The binder covered a largely hydrophobic surface of the bacterial ribosomal silencing factor RsfS, where the face of a β-sheet lies between a loop and short helices rich in aromatic residues. All structures and binding outcomes described here were computed rather than measured.

Target sequence: MKTKAKKFKEIETQDKVQLVAKWLDEKQGNDVAAIDVQGICPIAESVMVVGAKGVRHAQALADFVLEQLSKENIEYLGLEGYKSGDWILFDLNDIILHIFQEENRGFYNVEGLWSEGKKIELNLN

Starting minibinder, 88 residues: SVSGAFQGFVNYMNLMMALDKAANSQSIYELLYNEVLEIIETKKEKYKRVKEEEKDGKLKEELMEQIKEEIKVAEELKEELKEAIKNS

In silico complex, binder last:
Amino acid sequence: MKTKAKKFKEIETQDKVQLVAKWLDEKQGNDVAAIDVQGICPIAESVMVVGAKGVRHAQALADFVLEQLSKENIEYLGLEGYKSGDWILFDLNDIILHIFQEENRGFYNVEGLWSEGKKIELNLN
Amino acid sequence: SVSGAFQGFVNYMNLMMALDKAANSQSIYELLYNEVLEIIETKKEKYKRVKEEEKDGKLKEELMEQIKEEIKVAEELKEELKEAIKNS
């Protein structure tokens, strides 16, 4: 057997955004938002933000995303802030996902930083 | 020590600066610099509010010291970004 092409699934950013949004919604993530930052951010194509009710909920959201990424064989590059759960930063390569406790979401206003980006319509049931 | 939320901000700024340096782009440094300026001003306002309004003397002292350290770290980020902008 030569190389292992099975390392990670090739998936378009827009499809990955929809999957991640669905997973966060399934675990009761608050107000999932996604912003297309192509043309204004040199290092990512999309920024995603979700609110959590508390530390354990933020951790549960991160755990579920990790589980689903593994299941779908989708790459992630890093995860910071899990232990505190106040602000979990998820580097999914083309997507940067922020899991905030609700009070921190408004205060740090990552969505405002990318206000010139195009909001992505999420296909949530 | 700083709050977990402020550590998240530091993590985010460091991620953005590290990736932008690799891409050799200057425009993101100015965006991040403006964000850090806003955080500093908001933290200074919070410091003042806690000093004037918090009634629990122990909690007040702890919050003021935490915010003071957060402002210090944010000022350091600001200077780092200012230098990065200058060197472009």
């Amino acid at each position: 057997m030569k190389t292992k092409a099975k390392k990670f699934k090739e998936i378009e950013t827009q499809d990955k955004v929809q999957l991640v949004a669905k997973w966060l919604d399934e675990k009761q993530g608050n107000d999932v938002a996604a912003i297309d930052v192509q043309g204004i951010c040199p290092i990512a194509e999309s920024v995603m933000v979700v609110g959590a009710k508390g530390v354990r909920h933020a951790q549960a959201l991160a755990d579920f995303v990790l589980e689903q990424l593994s299941k779908e064989n989708i790459e992630y590059l890093g995860l910071e802030g899990y232990k505190s759960g106040d602000w979990i930063l998820f580097d999914l390569n083309d997507i940067i996902l922020h899991i905030f406790q609700e009070e921190n979401r408004g205060f740090y206003n990552v969505e405002g930083l990318w206000s010139e980006g195009k909001k992505i319509e999420l296909n949530l049931n | 020590s700083v709050s977990g939320a402020f550590q998240g901000f530091v993590n985010y700024m460091n991620l953005m600066m590290a990736l932008d340096k690799a891409a050799n782009s200057q425009s993101i440094y100015e965006l991040l610099y403006n964000e850090v300026l806003e955080i500093i001003e908001t933290k200074k306002e919070k410091y003042k509010r806690v000093k004037e309004e918090e009634k629990d003397g122990k909690l007040k002292e702890e919050l003021m010291e935490q915010i003071k350290e957060e402002i210090k770290v944010a000022e350091e980020l600001k200077e780092e970004l200012k230098e990065a902008i200058k060197n472009s």

At the start, the binder's first helix laid Phe9, Tyr12 and Leu15 on the target's sheet around Trp87 and Leu89, while its Met16 and Leu19 reached the target's loop at Ile43. The second helix ran from target Pro42 and Trp114 across to Tyr108 and Phe107.

The design with phenylalanine 6 to lysine and glutamate 35 to leucine was predicted to underperform the start by a wide margin. It could not be placed reliably on the target. Binder Phe6 had made a backbone hydrogen bond to target Tyr108, and binder Glu35 had only grazed target Tyr108 and Leu113. A lysine may be unwelcome beside that aromatic patch, but either substitution could have been responsible.

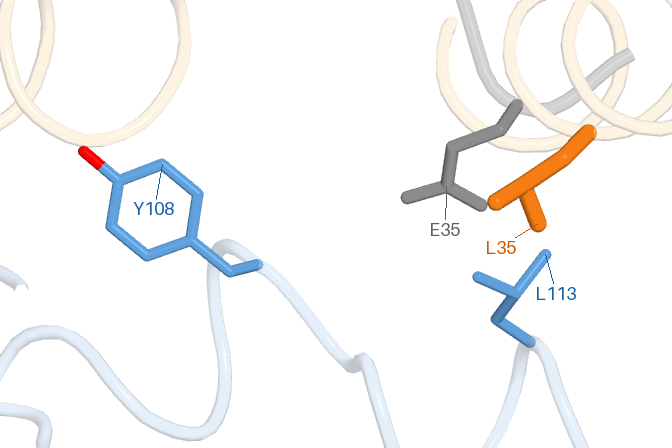
Glutamate 35 to leucine, with the old side chain in gray, the new one in orange, and target Tyr108 and Leu113 in blue. Only one of the repeated predictions is pictured each time, with dashes for its possible hydrogen bonds; the text follows the consensus of the predictions, so the two can differ.

Leucine 19 to arginine with glutamate 35 to aspartate left the binder gripping more tightly in the prediction, and this became the working design. Leu19 had simply rested on target Ile43. The arginine kept that contact, hydrogen-bonded to the backbone of target Ile43 and Asn93, and formed a salt bridge with target Asp91. Binder Asp35 settled against target Leu113. The arginine's contacts were the more conspicuous change, although the pair has to share the credit.

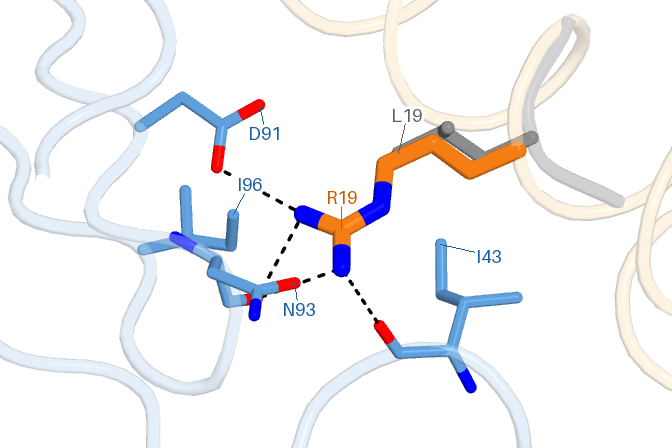
Leucine 19 to arginine, with target Ile43, Asp91, Asn93 and Ile96.

According to the model, threonine 42 to arginine boosted affinity, and it was carried forward. The threonine, on the second helix, had leaned on target Phe107. The arginine did so too, and added hydrogen bonds to the backbone of target Gly106 and Phe107. Its long stem probably allowed it to cover the ring while its tip reached the carbonyls.

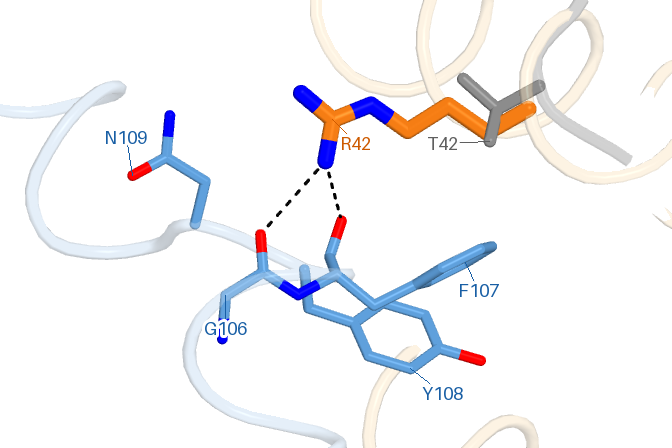
Threonine 42 to arginine, with target Gly106, Phe107 and Tyr108.

With aspartate 35 to tyrosine, predicted affinity was gained, and the substitution was kept. Where the aspartate had touched only target Leu113, the tyrosine lay against both Leu113 and Tyr108 and hydrogen-bonded to the latter's backbone. A ring with a polar tip presumably suited this greasy patch better than a short, charged side chain.

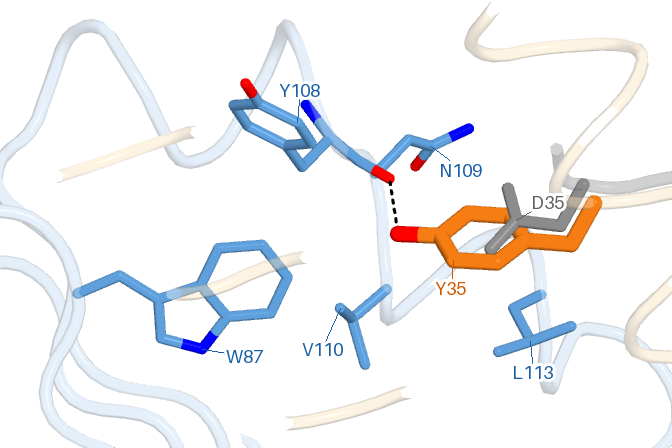
Aspartate 35 to tyrosine, with target Trp87, Tyr108, Val110 and Leu113.

Carrying alanine 18 to arginine, the binder was expected to bind about as before. Neither side chain made lasting contact with the target from this spot on the first helix, and the alanine stayed.

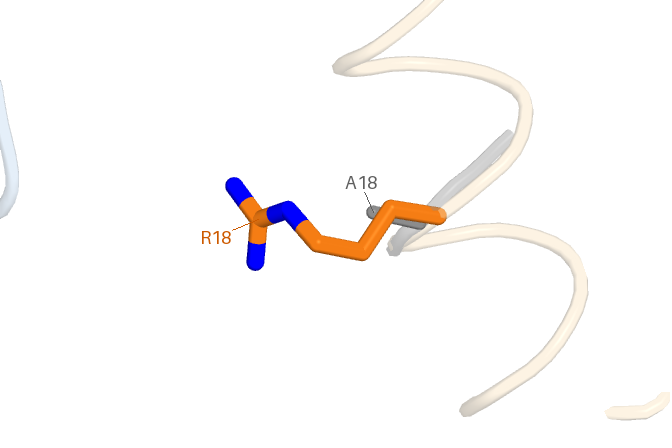
Alanine 18 to arginine, with no target residue near enough to draw.

The design combining tyrosine 12 to tryptophan, methionine 16 to tyrosine and lysine 43 to arginine fell far below the working design in predicted binding. Packing largely survived and even extended to target Leu113 and Cys41, but hydrogen bonds suffered. Binder position 12 lost its bond to target Trp114, position 43 its bond to target Tyr108, and binder Ala5, Phe6 and Arg42 theirs to target Asp86, Tyr108 and Gly106. The bulkier rings may have nudged the binder out of register, though no single substitution could be blamed.

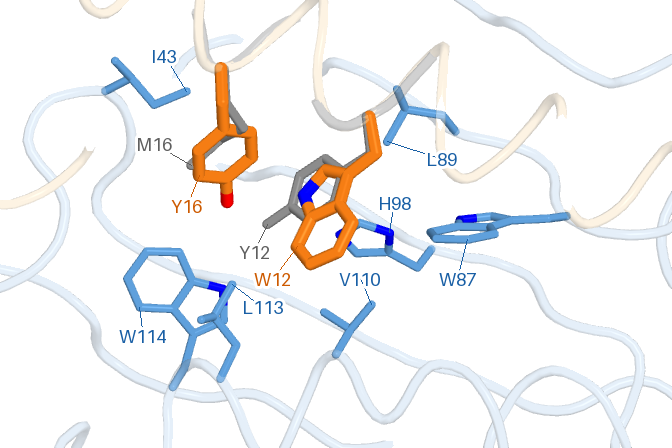
Tyrosine 12 to tryptophan and methionine 16 to tyrosine, with target Ile43, Trp87, Leu89 and Trp114.

Glutamine 26 to lysine left modelled binding about as tight as it had been, and was set aside. The position, early in the second helix, held no stable contact either way, so the added charge had no evident partner on the target.

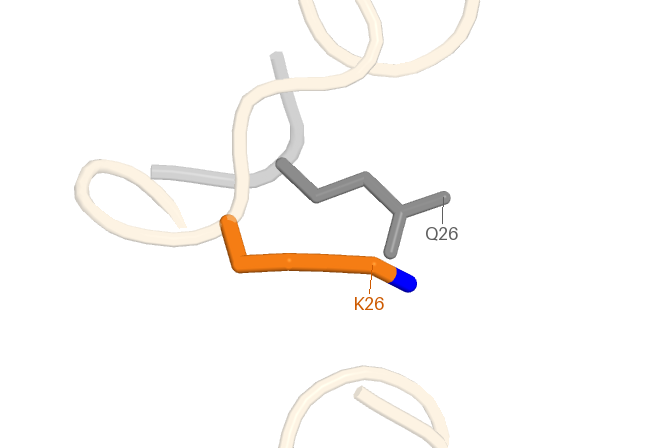
Glutamine 26 to lysine, with no target residue within drawing range.

In the model, isoleucine 39 to tryptophan lowered affinity, so the isoleucine was retained. It had sat against target Tyr108, and the tryptophan reached target Phe107 as well. However, the hydrogen bonds from binder Lys43 to target Tyr108 and from binder Ala5 to target Asp86 disappeared. The indole was probably too large to fit without disturbing its surroundings.

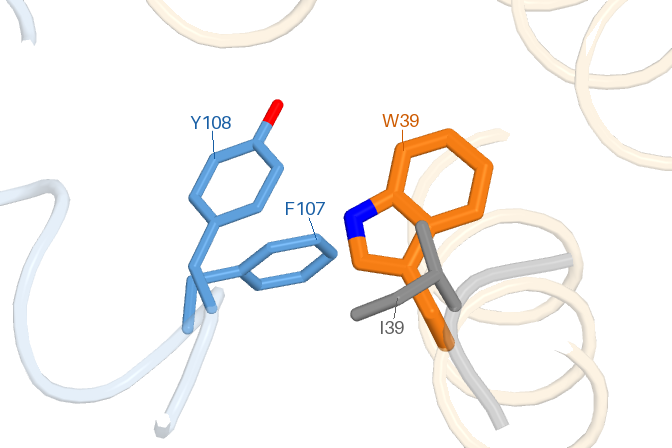
Isoleucine 39 to tryptophan, with target Phe107 and Tyr108.

After asparagine 11 to arginine and tyrosine 12 to asparagine, computed affinity was neither clearly gained nor lost, and the working design stood. Binder Arg11 lay against target Glu80, as its predecessor had, without forming a salt bridge. Binder Asn12 still touched target Trp87, Leu89 and His98 but gave up Val110 and the hydrogen bond to Trp114. Either the ring mattered less than its central location suggested, or the arginine compensated.

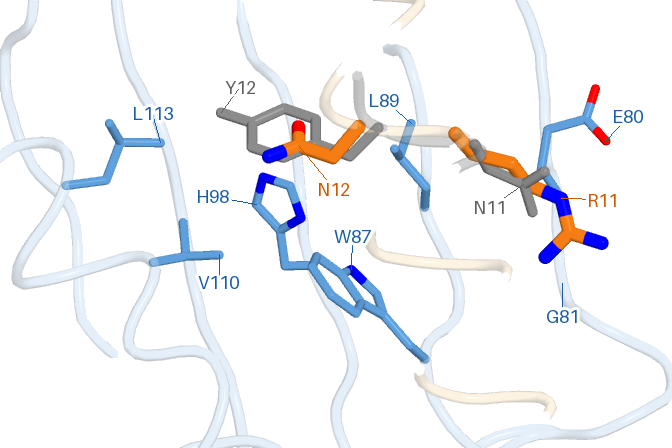
Tyrosine 12 to asparagine and asparagine 11 to arginine, with target Glu80, Trp87, Leu89 and His98.

With tyrosine 12 to phenylalanine alone, the binder was predicted to engage the target about as readily as before. Removing the hydroxyl removed the hydrogen bond to target Trp114, while the ring stayed on the sheet and exchanged target Val110 for Leu113. That bond therefore seemed dispensable, although the tyrosine remained in the working design.

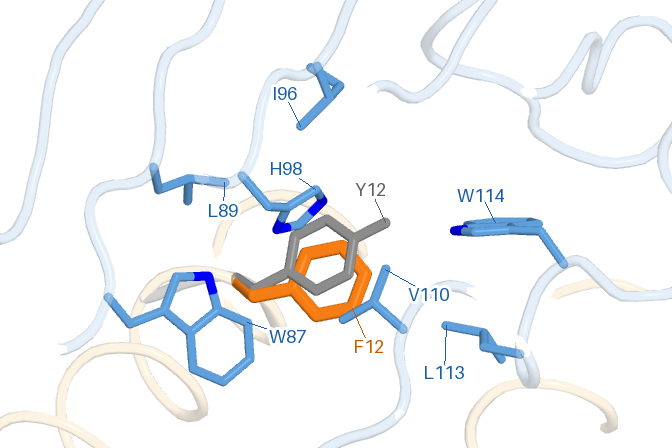
Tyrosine 12 to phenylalanine, with target Trp87, Leu89, His98 and Trp114.

The design with glycine 4 to glutamine roughly matched the working design in predicted affinity and was not adopted. The glutamine lay against target Ser84 and Asp86, which the glycine had scarcely reached. Meanwhile binder Ala5 lost its hydrogen bond to target Asp86, and binder Tyr35 its packing against target Tyr108, so gains and losses may have cancelled.

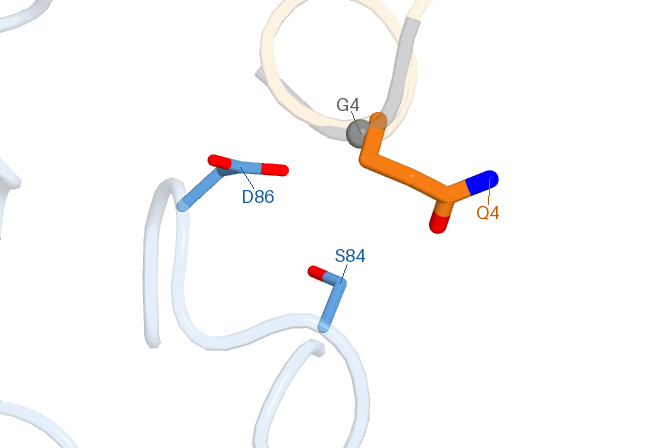
Glycine 4 to glutamine, with target Ser84 and Asp86.

Arginine 19 to tyrosine left the binder holding on about as tightly in the calculation, and the arginine stayed. The tyrosine rested on target Ile43 but made neither the salt bridge to target Asp91 nor the backbone hydrogen bonds. Binder Leu15 also came to touch target Ile43. Hydrophobic packing could apparently stand in for the polar network here.

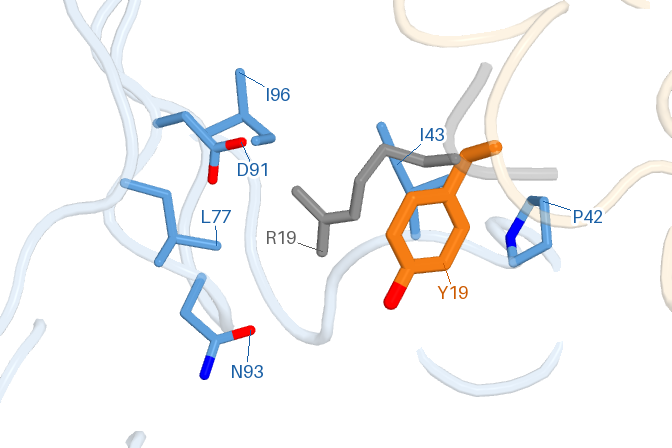
Arginine 19 to tyrosine, with target Ile43, Asp91 and Asn93.

By the model's estimate, phenylalanine 9 to histidine, tyrosine 12 to arginine and methionine 16 to leucine together lowered affinity sharply. No dependable binding geometry emerged, and the set was dropped. The original residues had covered the target's hydrophobic center, including Trp87, Leu89, Tyr108 and Trp114. Burying a charge and a more polar ring there was plausibly costly, but the individual effects could not be separated.

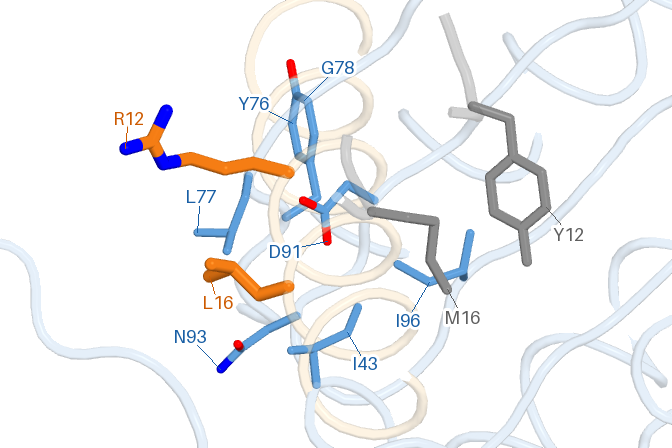
Tyrosine 12 to arginine and methionine 16 to leucine, laid onto the earlier design's pose, with target Ile43, Leu77, Asp91 and Ile96.

As a result of aspartate 20 to alanine, glutamine 26 to lysine and lysine 43 to threonine, predicted affinity rose, and all three entered the working design. The contacts did not readily explain this. Binder Ala20 only brushed target Ile43, binder Lys26 had no steady partner, and binder Thr43 skimmed target Phe107 without the lysine's hydrogen bond to Tyr108. Elsewhere, binder Ile28 traded target Trp114 for Cys41 and Ile43. Since Lys26 alone had been neutral, the benefit probably involved one or both of the other substitutions.

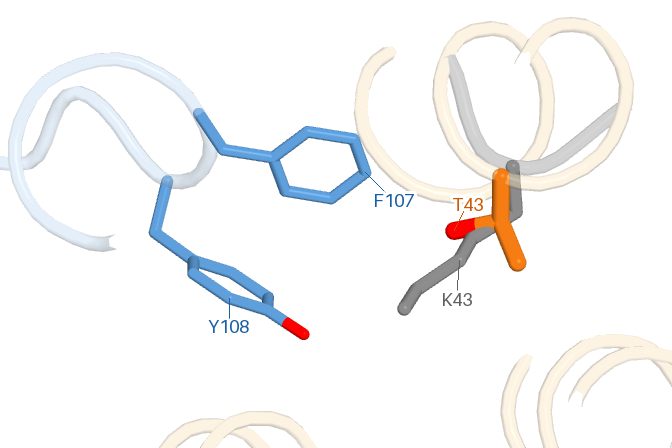
Lysine 43 to threonine, with target Phe107 and Tyr108.

Given tyrosine 12 to phenylalanine, leucine 31 to arginine and lysine 68 to glutamate, the binder was expected to bind much as before, and none was kept. Binder Arg31 preserved the leucine's packing on target Leu113 and Trp114, adding a hydrogen bond to the Leu113 backbone and a salt bridge to target Glu116. Binder Phe12 again lacked the bond to target Trp114, and position 68 lay outside the interface. The new polar contacts may only have repaid the cost of shedding water.

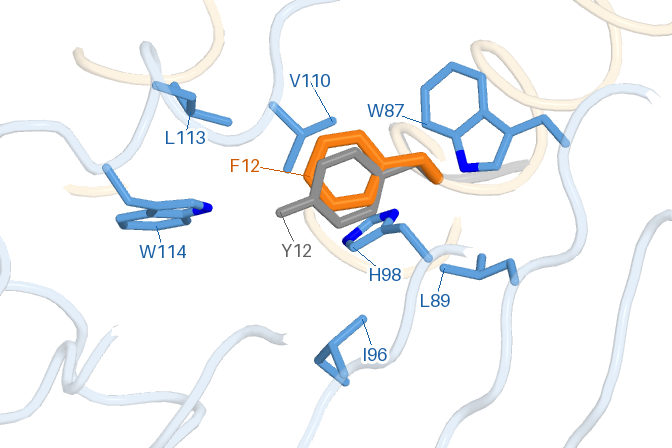
Tyrosine 12 to phenylalanine, with target Trp87, His98, Leu113 and Trp114.

The design with phenylalanine 9 to tyrosine came out level with the working design in predicted binding. Both rings lay against target Trp87 and Tyr108, and the hydroxyl found no partner on the target, so the phenylalanine stayed.

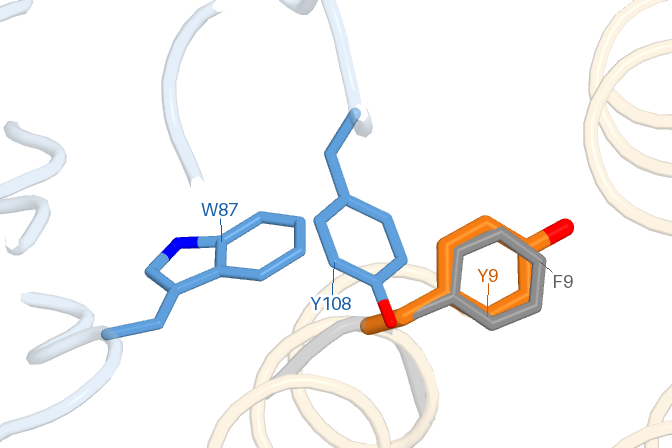
Phenylalanine 9 to tyrosine, with target Trp87 and Tyr108.

Alanine 84 to leucine left computed binding essentially unchanged and was not carried forward. The position was on the binder's third helix, where neither residue engaged the target.

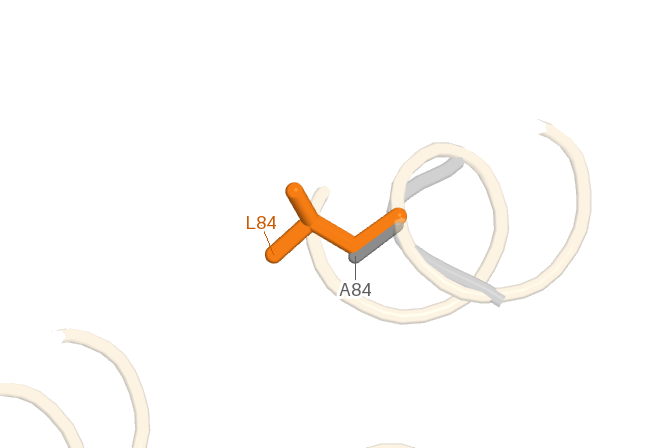
Alanine 84 to leucine, with no target residue close enough to show.

The best design overall thus carried Arg19, Ala20, Lys26, Tyr35, Arg42 and Thr43. It was predicted to bind far better than the start, and its interface was modelled with confidence.

Its sequence: SVSGAFQGFVNYMNLMMARAKAANSKSIYELLYNYVLEIIERTKEKYKRVKEEEKDGKLKEELMEQIKEEIKVAEELKEELKEAIKNS

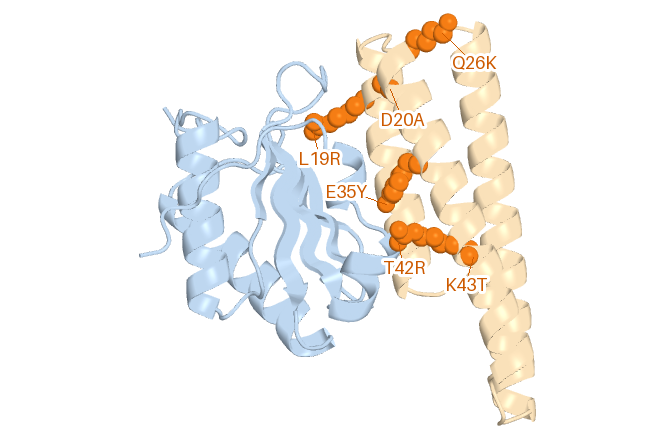
The whole final complex, with the target in pale blue, the binder in pale orange, and side chains that differ from the start as orange spheres.

The predictions favored a binder that covered the hydrophobic center of this surface and hydrogen-bonded to the target's backbone around it. On the binder's first helix, that meant phenylalanine or tyrosine at 9, with Leu15 and Met16 supplying nonpolar packing. Position 12 took tyrosine or phenylalanine equally well, and even asparagine when paired with Arg11. Position 19 accepted arginine or tyrosine, both able to lie across target Ile43. On the second helix, binder Ile28, Leu31 and Ile39 provided the packing, and the clearest individual gains came from tyrosine at 35 and arginine at 42, each resting on a target aromatic residue while bonding to its backbone.

The predictions disfavored tryptophan at 39, the combination that put larger rings at 12 and 16, and the combinations that replaced the aromatic residue at 6 or 12 with a positive charge. Single substitutions away from the interface made little difference, and extra contacts alone were no assurance of better predicted binding.